# Substitutions in a minibinder against a Bacillaceae disulfide oxidoreductase

The target was a disulfide oxidoreductase from Bacillaceae.

Target sequence: MSSSISFRIYGAEEKCASCVHLPTAKETSEWLEAALVRKFPNSRLQFQYIDIEQTLISEEDQRYAEAIKEEEYFYPLVVLNGEVVGEGNPNLKEITKKVESLTTQSAN

Starting minibinder sequence: GEEEKRRVLAGAEALFEALKAMVRRDLADDPERAEEFIELARFFYEQGVRFFEADKDNEDSEEEQLDLILAGAETFLRIYRRRLQ

This is the structural model for those sequences.
Amino acid sequence: MSSSISFRIYGAEEKCASCVHLPTAKETSEWLEAALVRKFPNSRLQFQYIDIEQTLISEEDQRYAEAIKEEEYFYPLVVLNGEVVGEGNPNLKEITKKVESLTTQSAN
Amino acid sequence: GEEEKRRVLAGAEALFEALKAMVRRDLADDPERAEEFIELARFFYEQGVRFFEADKDNEDSEEEQLDLILAGAETFLRIYRRRLQ
Repeated sequence: MSSSISFRIYGAEEKCASCVHLPTAKETSEWLEAALVRKFPNSRLQFQYIDIEQTLISEEDQRYAEAIKEEEYFYPLVVLNGEVVGEGNPNLKEITKKVESLTTQSAN
Repeated sequence: GEEEKRRVLAGAEALFEALKAMVRRDLADDPERAEEFIELARFFYEQGVRFFEADKDNEDSEEEQLDLILAGAETFLRIYRRRLQ
């Protein structure tokens, strides 16, 4: 059974008026998705954006949302299959390498 | 090589100029809003350039570099169309 590749990206609405010229956390997640889907067109990548200010059901989501609110992490927080792989200004090249290792494992 | 990377960067710049021209045409009656969108387009364009400059051992193929440029343009266009309507 091949492993699924699942991204959960946590963020919040930006409240900074001087930030109108920057992407929101959600828009950053859309960029990451576009880049990763283009890089891995034959892989089934799943993406979910999670607003930390909404009511969250899963204990994992609640834990990451609380960690962001307590400034342990900065949003957007990128979690790949339960592992934090990026925060604040995520590094696409490093994330790509982690996805590559997962696709190599599933190919065997 | 170096010629391949130079060609990709020139293509990225040309795409960015085309997106600016499109935004200015679409929002000819609202140039302040047009410039706000152009700054967002610039942000995504600079993400692609950053990967060239920040990773000195980055011998990414032309295909990998194009993927970043196209992902940035795709994302900008999705946001742009959504925020207009």

All structures and binding outcomes described here come from computation, not from experimental measurement.

## Helices 2 and 3 across the target surface

The first design carried T75S/R83H in binder helix 3, where T75 had rested against target E30 and W31, and R83 had formed a salt bridge with target E27. In terms of predicted binding, the pair was a large step backward from the starting design, which remained the running best. The binder could not be placed reliably, leaving the new contacts unknown. Losing the threonine methyl group, the arginine charge or both may have been responsible.

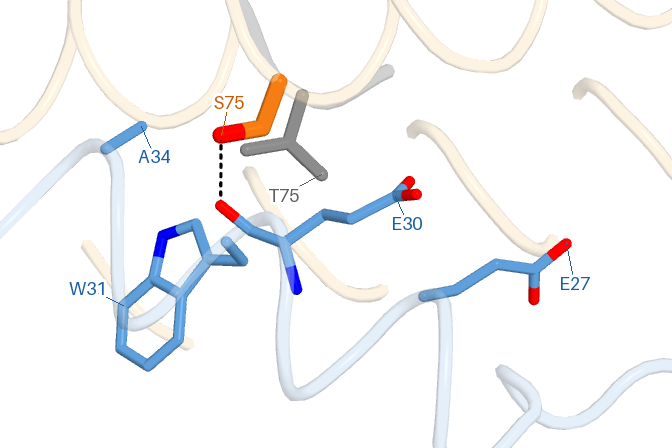
T75S is shown with the old side chain in gray, the new one in orange, and target E27, E30, W31 and A34 in blue. Each close-up shows one of several predicted models, with close polar atoms joined by dashes; the text follows the consensus of the predictions, so the two can differ.

F43W enlarged a helix 2 ring that had lain against target L22 and P23. With this substitution, predicted affinity rose, and the design became the running best. W43 kept the contact with target P23 but not L22. The broader indole may cover the proline ring better, as aromatic faces pair well with proline.

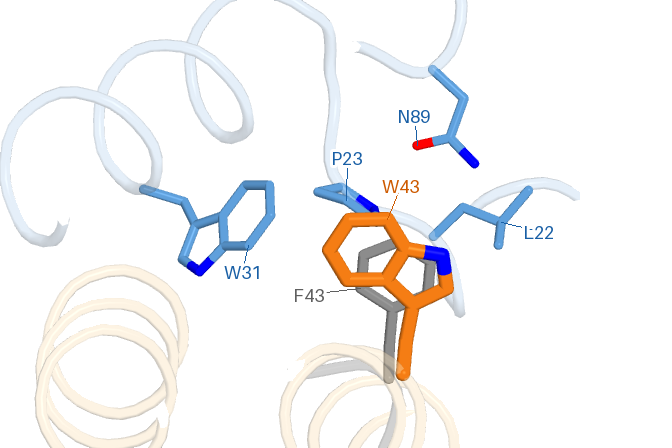
F43W is shown with target L22, P23, W31 and N89.

L68V shortened a helix 3 side chain that had touched target L92. For this variant, modelled binding improved, and V68 was carried forward. The valine still touched target L92. Elsewhere, binder E39 and A54 gained contacts with target H21 and K93, respectively, while binder D55 lost its salt bridge to that lysine. The smaller side chain may have let the helices settle differently against the target.

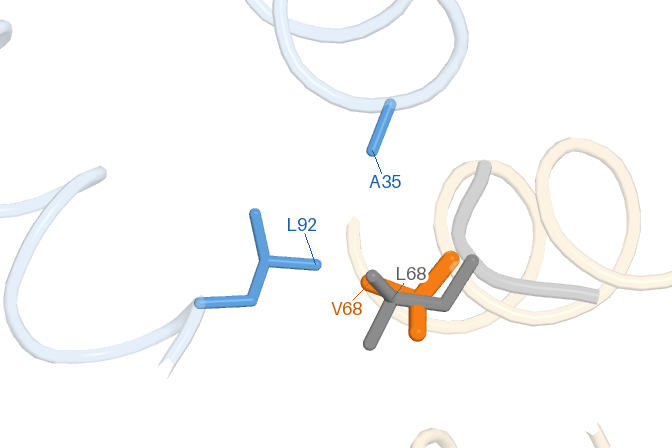
L68V is shown with target A35 and L92.

E39R/R83F altered both helices. Binder E39 had leaned on target H21, while R83 had paired with target E27 and hydrogen-bonded to the backbone of target V20 and L22. Computed binding fell far below that of the running best. R39 still touched target H21, but F83 found no stable partner, and binder L40 lost contact with target H21 and L22. Phenylalanine cannot replace arginine's polar bonds, a likely cause, although a contribution from E39R could not be excluded.

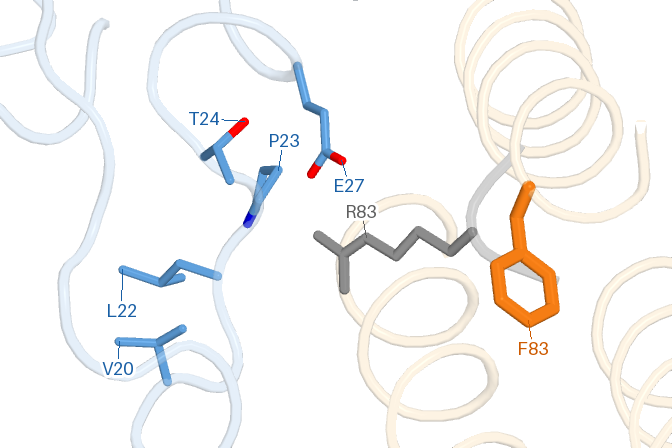
R83F is shown with target V20, L22, P23, T24 and E27.

F52V/A71V changed a helix 2 residue without lasting target contact and a helix 3 alanine that had faced target A34 and A35. Predicted affinity increased, and both substitutions entered the running best. V52 made no lasting contact either, whereas V71 kept both alanines and also reached target R38. Binder D55 regained its bridge to target K93, binder E64 was no longer near the like-charged target E100, and binder T75 lost contact with target E30. Fuller packing by V71 is a plausible explanation, but neither substitution was tested alone.

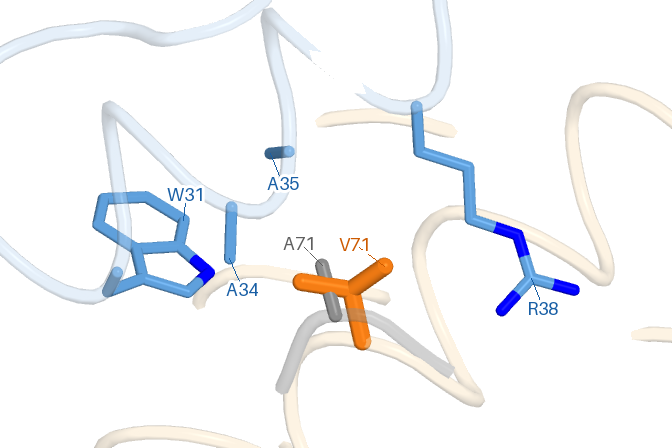
A71V is shown with target W31, A34, A35 and R38.

## Around target K93, K39 and R38

R24E/F51Y reversed a helix 1 charge that had no steady target partner and added a hydroxyl to a helix 2 ring lying against target L92 and K93. Binding was predicted to persist about unchanged, and the pair was not kept. E24 remained unengaged, and Y51 retained both contacts. Binder F44 and D55 gained packing against target P23 and K93, respectively, perhaps offset by binder E59 approaching the like-charged target E100.

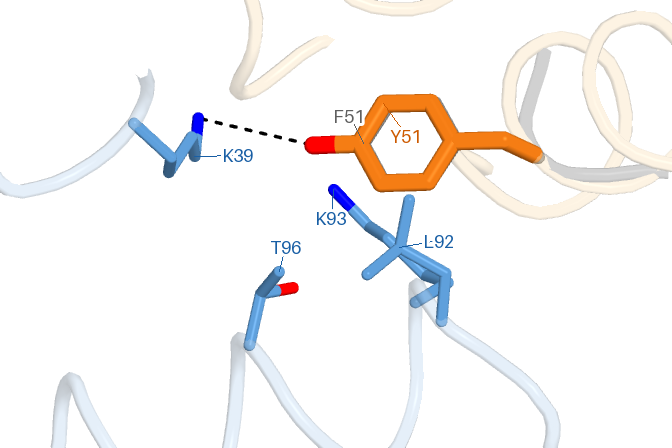
F51Y is shown with target K39, L92, K93 and T96.

E64D shortened the helix 3 acid that had paired with target K39. In modelled binding, this was neither a gain nor a loss, and E64 stayed. D64 preserved the salt bridge, suggesting that either acid can reach the flexible lysine, although binder D55 lost its bridge to target K93.

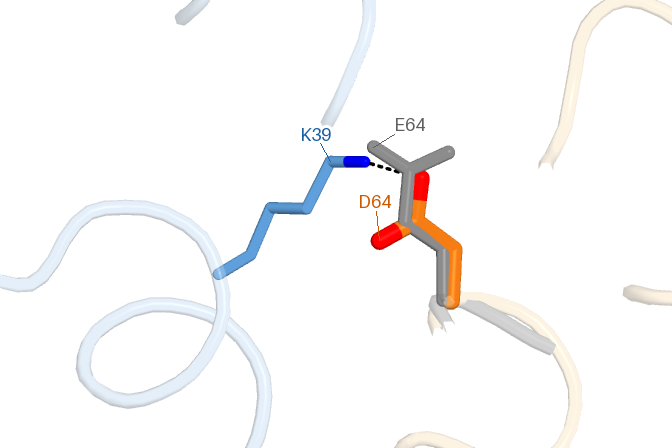
E64D is shown with target K39.

F51Y was then made alone, again changing the ring beside target L92 and K93. Predicted affinity held, and F51 was retained. Y51 made the same contacts, with binder D55 again packing against target K93 and binder E59 nearing target E100. The shared ring seemed to supply the packing, with no net benefit from the hydroxyl.

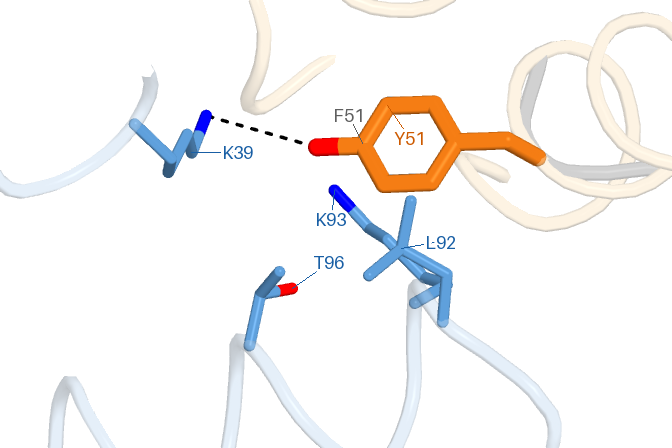
The single substitution F51Y is shown with target K39, L92, K93 and T96.

L70K placed a positive charge on helix 3 where leucine had only grazed target R38. For this variant, computed binding stayed about the same, and it was not adopted. K70 lay near the like-charged arginine, but a flexible side chain at the interface edge may feel little repulsion. Binder F44 also gained contact with target P23.

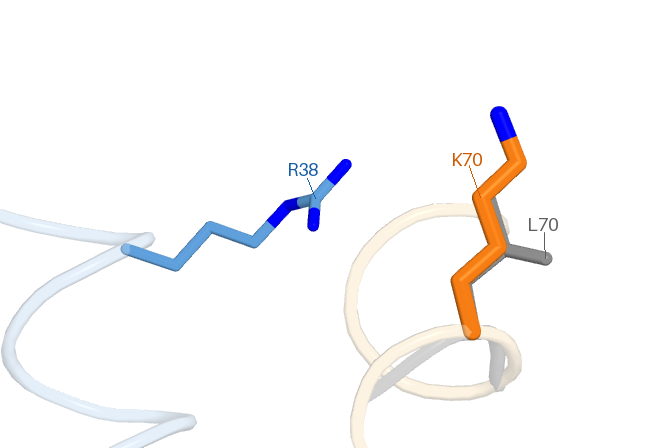
L70K is shown with target R38.

E59R/L70I changed a loop residue lacking stable target contact and the same leucine at the fringe of target R38. The pair was predicted to bind on a par with the running best and was set aside. R59 found no steady partner, and I70 only brushed target R38, suggesting that both positions were peripheral. Binder F44 gained contact with target P23, while binder R50 lost its hydrogen bond to the backbone of target N89.

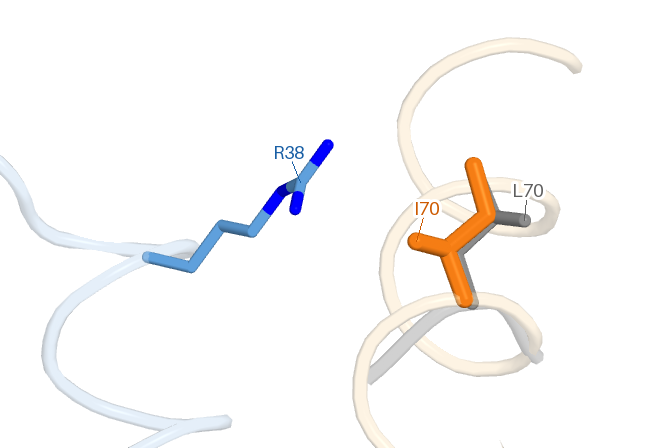
L70I is shown with target R38.

D67Q neutralized a helix 3 residue that had rested against target R38. With glutamine in the binder, expected affinity held, and D67 stayed. Q67 kept the packing and added a hydrogen bond to the arginine, which may merely have compensated for the lost charge attraction.

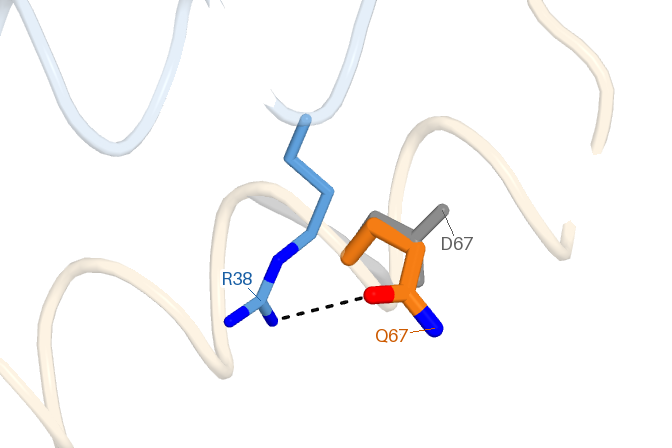
D67Q is shown with target R38.

## Helix 3 and the target segment from V20 to E30

R82Y/R83N replaced two helix 3 arginines. R82 had formed salt bridges with target E27 and E30, and R83 had engaged target E27 and the backbone of target V20 and L22. Predicted binding deteriorated, so both arginines were retained. Neither Y82 nor N83 kept a stable target contact. Loss of charge pairing with this acidic patch was the likely cause, though each substitution's share was unresolved.

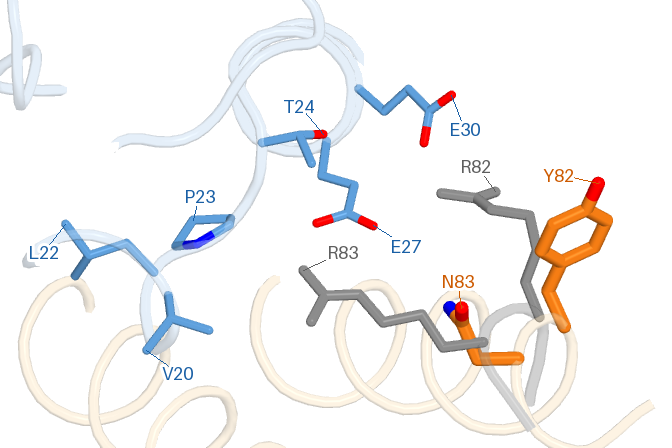
R82Y and R83N are shown with target V20, L22, P23, T24, E27 and E30.

I79N put a polar amide on helix 3 where isoleucine had lain against target E27. In computed binding, this was a step backward, and it was not kept. N79 still touched target E27, and binder F44 gained contact with target P23, but binder V71 no longer reached target R38. Asparagine probably covered the nonpolar stem of the glutamate less well, and it is also less suited to a helix.

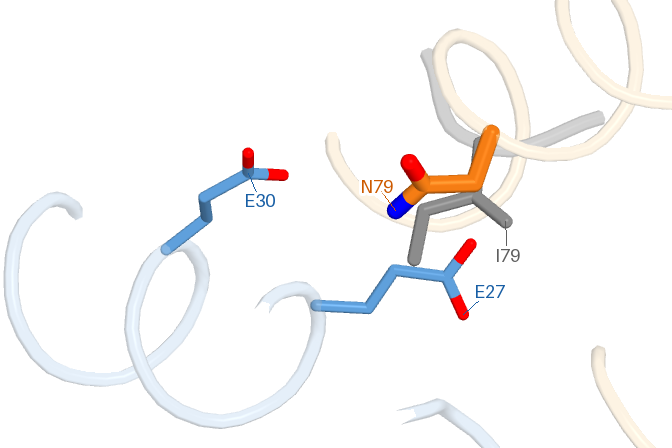
I79N is shown with target E27 and E30.

I69M exchanged a helix 3 residue that had no persistent target contact. Predicted affinity stayed level, and the running best was unchanged. M69 likewise did not engage the target, which probably explains why another hydrophobic residue was tolerated.

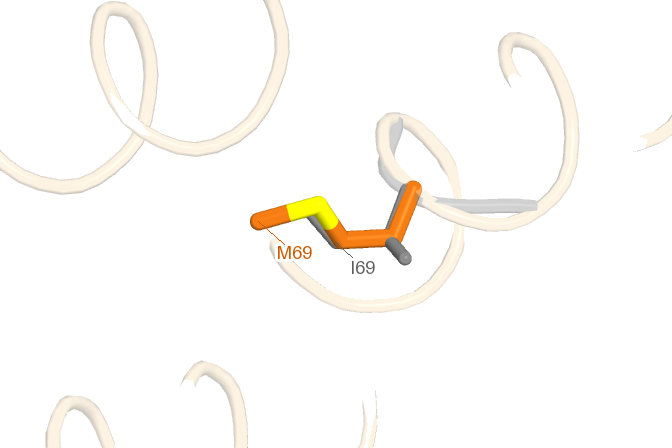
I69M is shown, with no target residue near enough to be drawn.

L40E/R83Q changed the helix 2 leucine that had covered target H21, L22 and P23, together with the arginine that had held target E27 and the nearby loop backbone. For this variant, modelled binding weakened, and neither substitution was kept. E40 packed against target P23 alone and sat near the like-charged target E27, to which Q83 offered only a hydrogen bond. Binder E36 lost contact with target V20 and binder D55 its bridge to target K93, while binder F44 met target P23 and binder R50 gained a hydrogen bond to target N89. Poorer loop packing, charge repulsion and loss of the arginine could each have contributed.

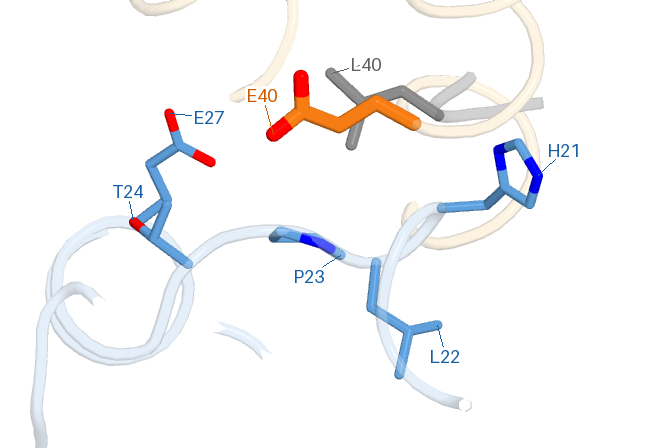
L40E is shown with target H21, L22, P23, T24 and E27.

## The two ends of helix 2

A54D introduced an acid where alanine had touched target K93. In predicted binding, it was neither an advance nor a setback, and A54 stayed. D54 kept that contact and hydrogen-bonded to target N91. The cost of stripping water from the carboxylate may have cancelled the new bond.

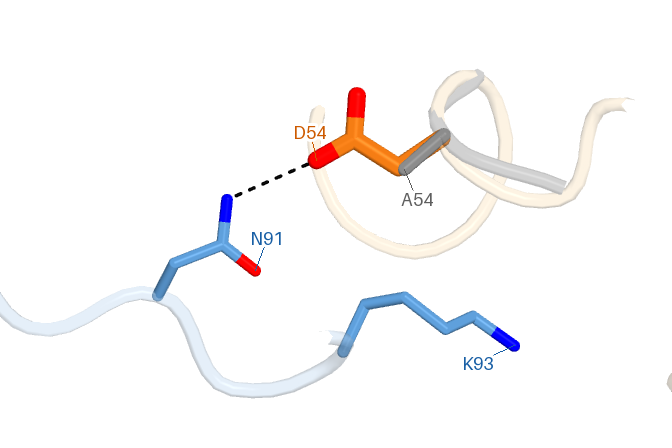
A54D is shown with target N91 and K93.

E36V made a residue lying against target V20 hydrophobic. With valine in place, computed affinity held, and the substitution was not adopted. V36 kept the contact, suggesting that it did not require a charge, while binder R82 lost its salt bridge with target E27.

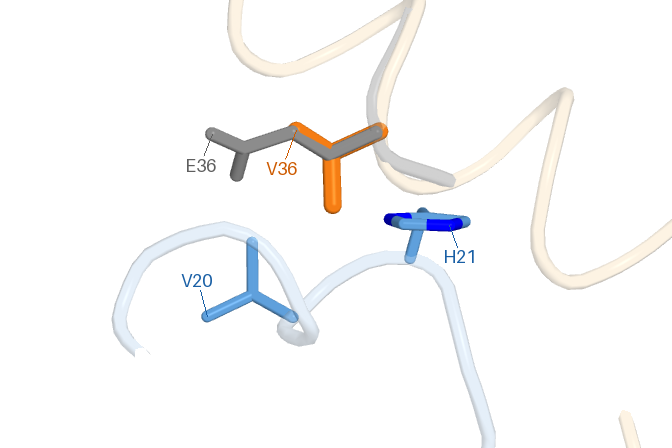
E36V is shown with target V20 and H21.

## The whole interface

The best design overall carried F43W/F52V/L68V/A71V. It had a confidently modelled interface and was predicted to bind far better than the starting design.

Final sequence: GEEEKRRVLAGAEALFEALKAMVRRDLADDPERAEEFIELARWFYEQGVRFVEADKDNEDSEEEQLDVILVGAETFLRIYRRRLQ

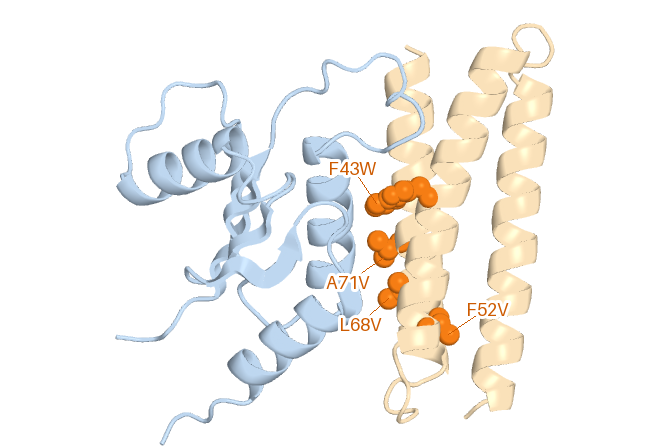
The final complex is shown with the target in pale blue, the binder in pale orange, and side chains differing from the start as orange spheres.

The predictions favored two helices presenting a closely fitted nonpolar surface bordered by complementary charges. On the binder, this meant tryptophan at 43 against target P23 and W31, valine at 68 against target L92, and isoleucine at 79 against target E27. Designs with paired substitutions also supported valine at 71 over target A34, A35 and R38, leucine at 40 on the target H21–P23 loop, and threonine at 75 beside target W31. Arginines were favored at binder 82 and 83, facing the acidic patch of target E27 and E30. Every design that replaced R83 had weaker predicted binding, although each included a second substitution.

Either tested ring served at binder 51 and either acid at 64, while binder positions 36, 54, 59, 67, 69 and 70 tolerated the changes tried. Added hydrogen bonds at 54 and 67 brought no computed advantage. The predictions argued against removing the arginines, placing an acid near target E27, or making the packing residues at binder 40 and 79 polar.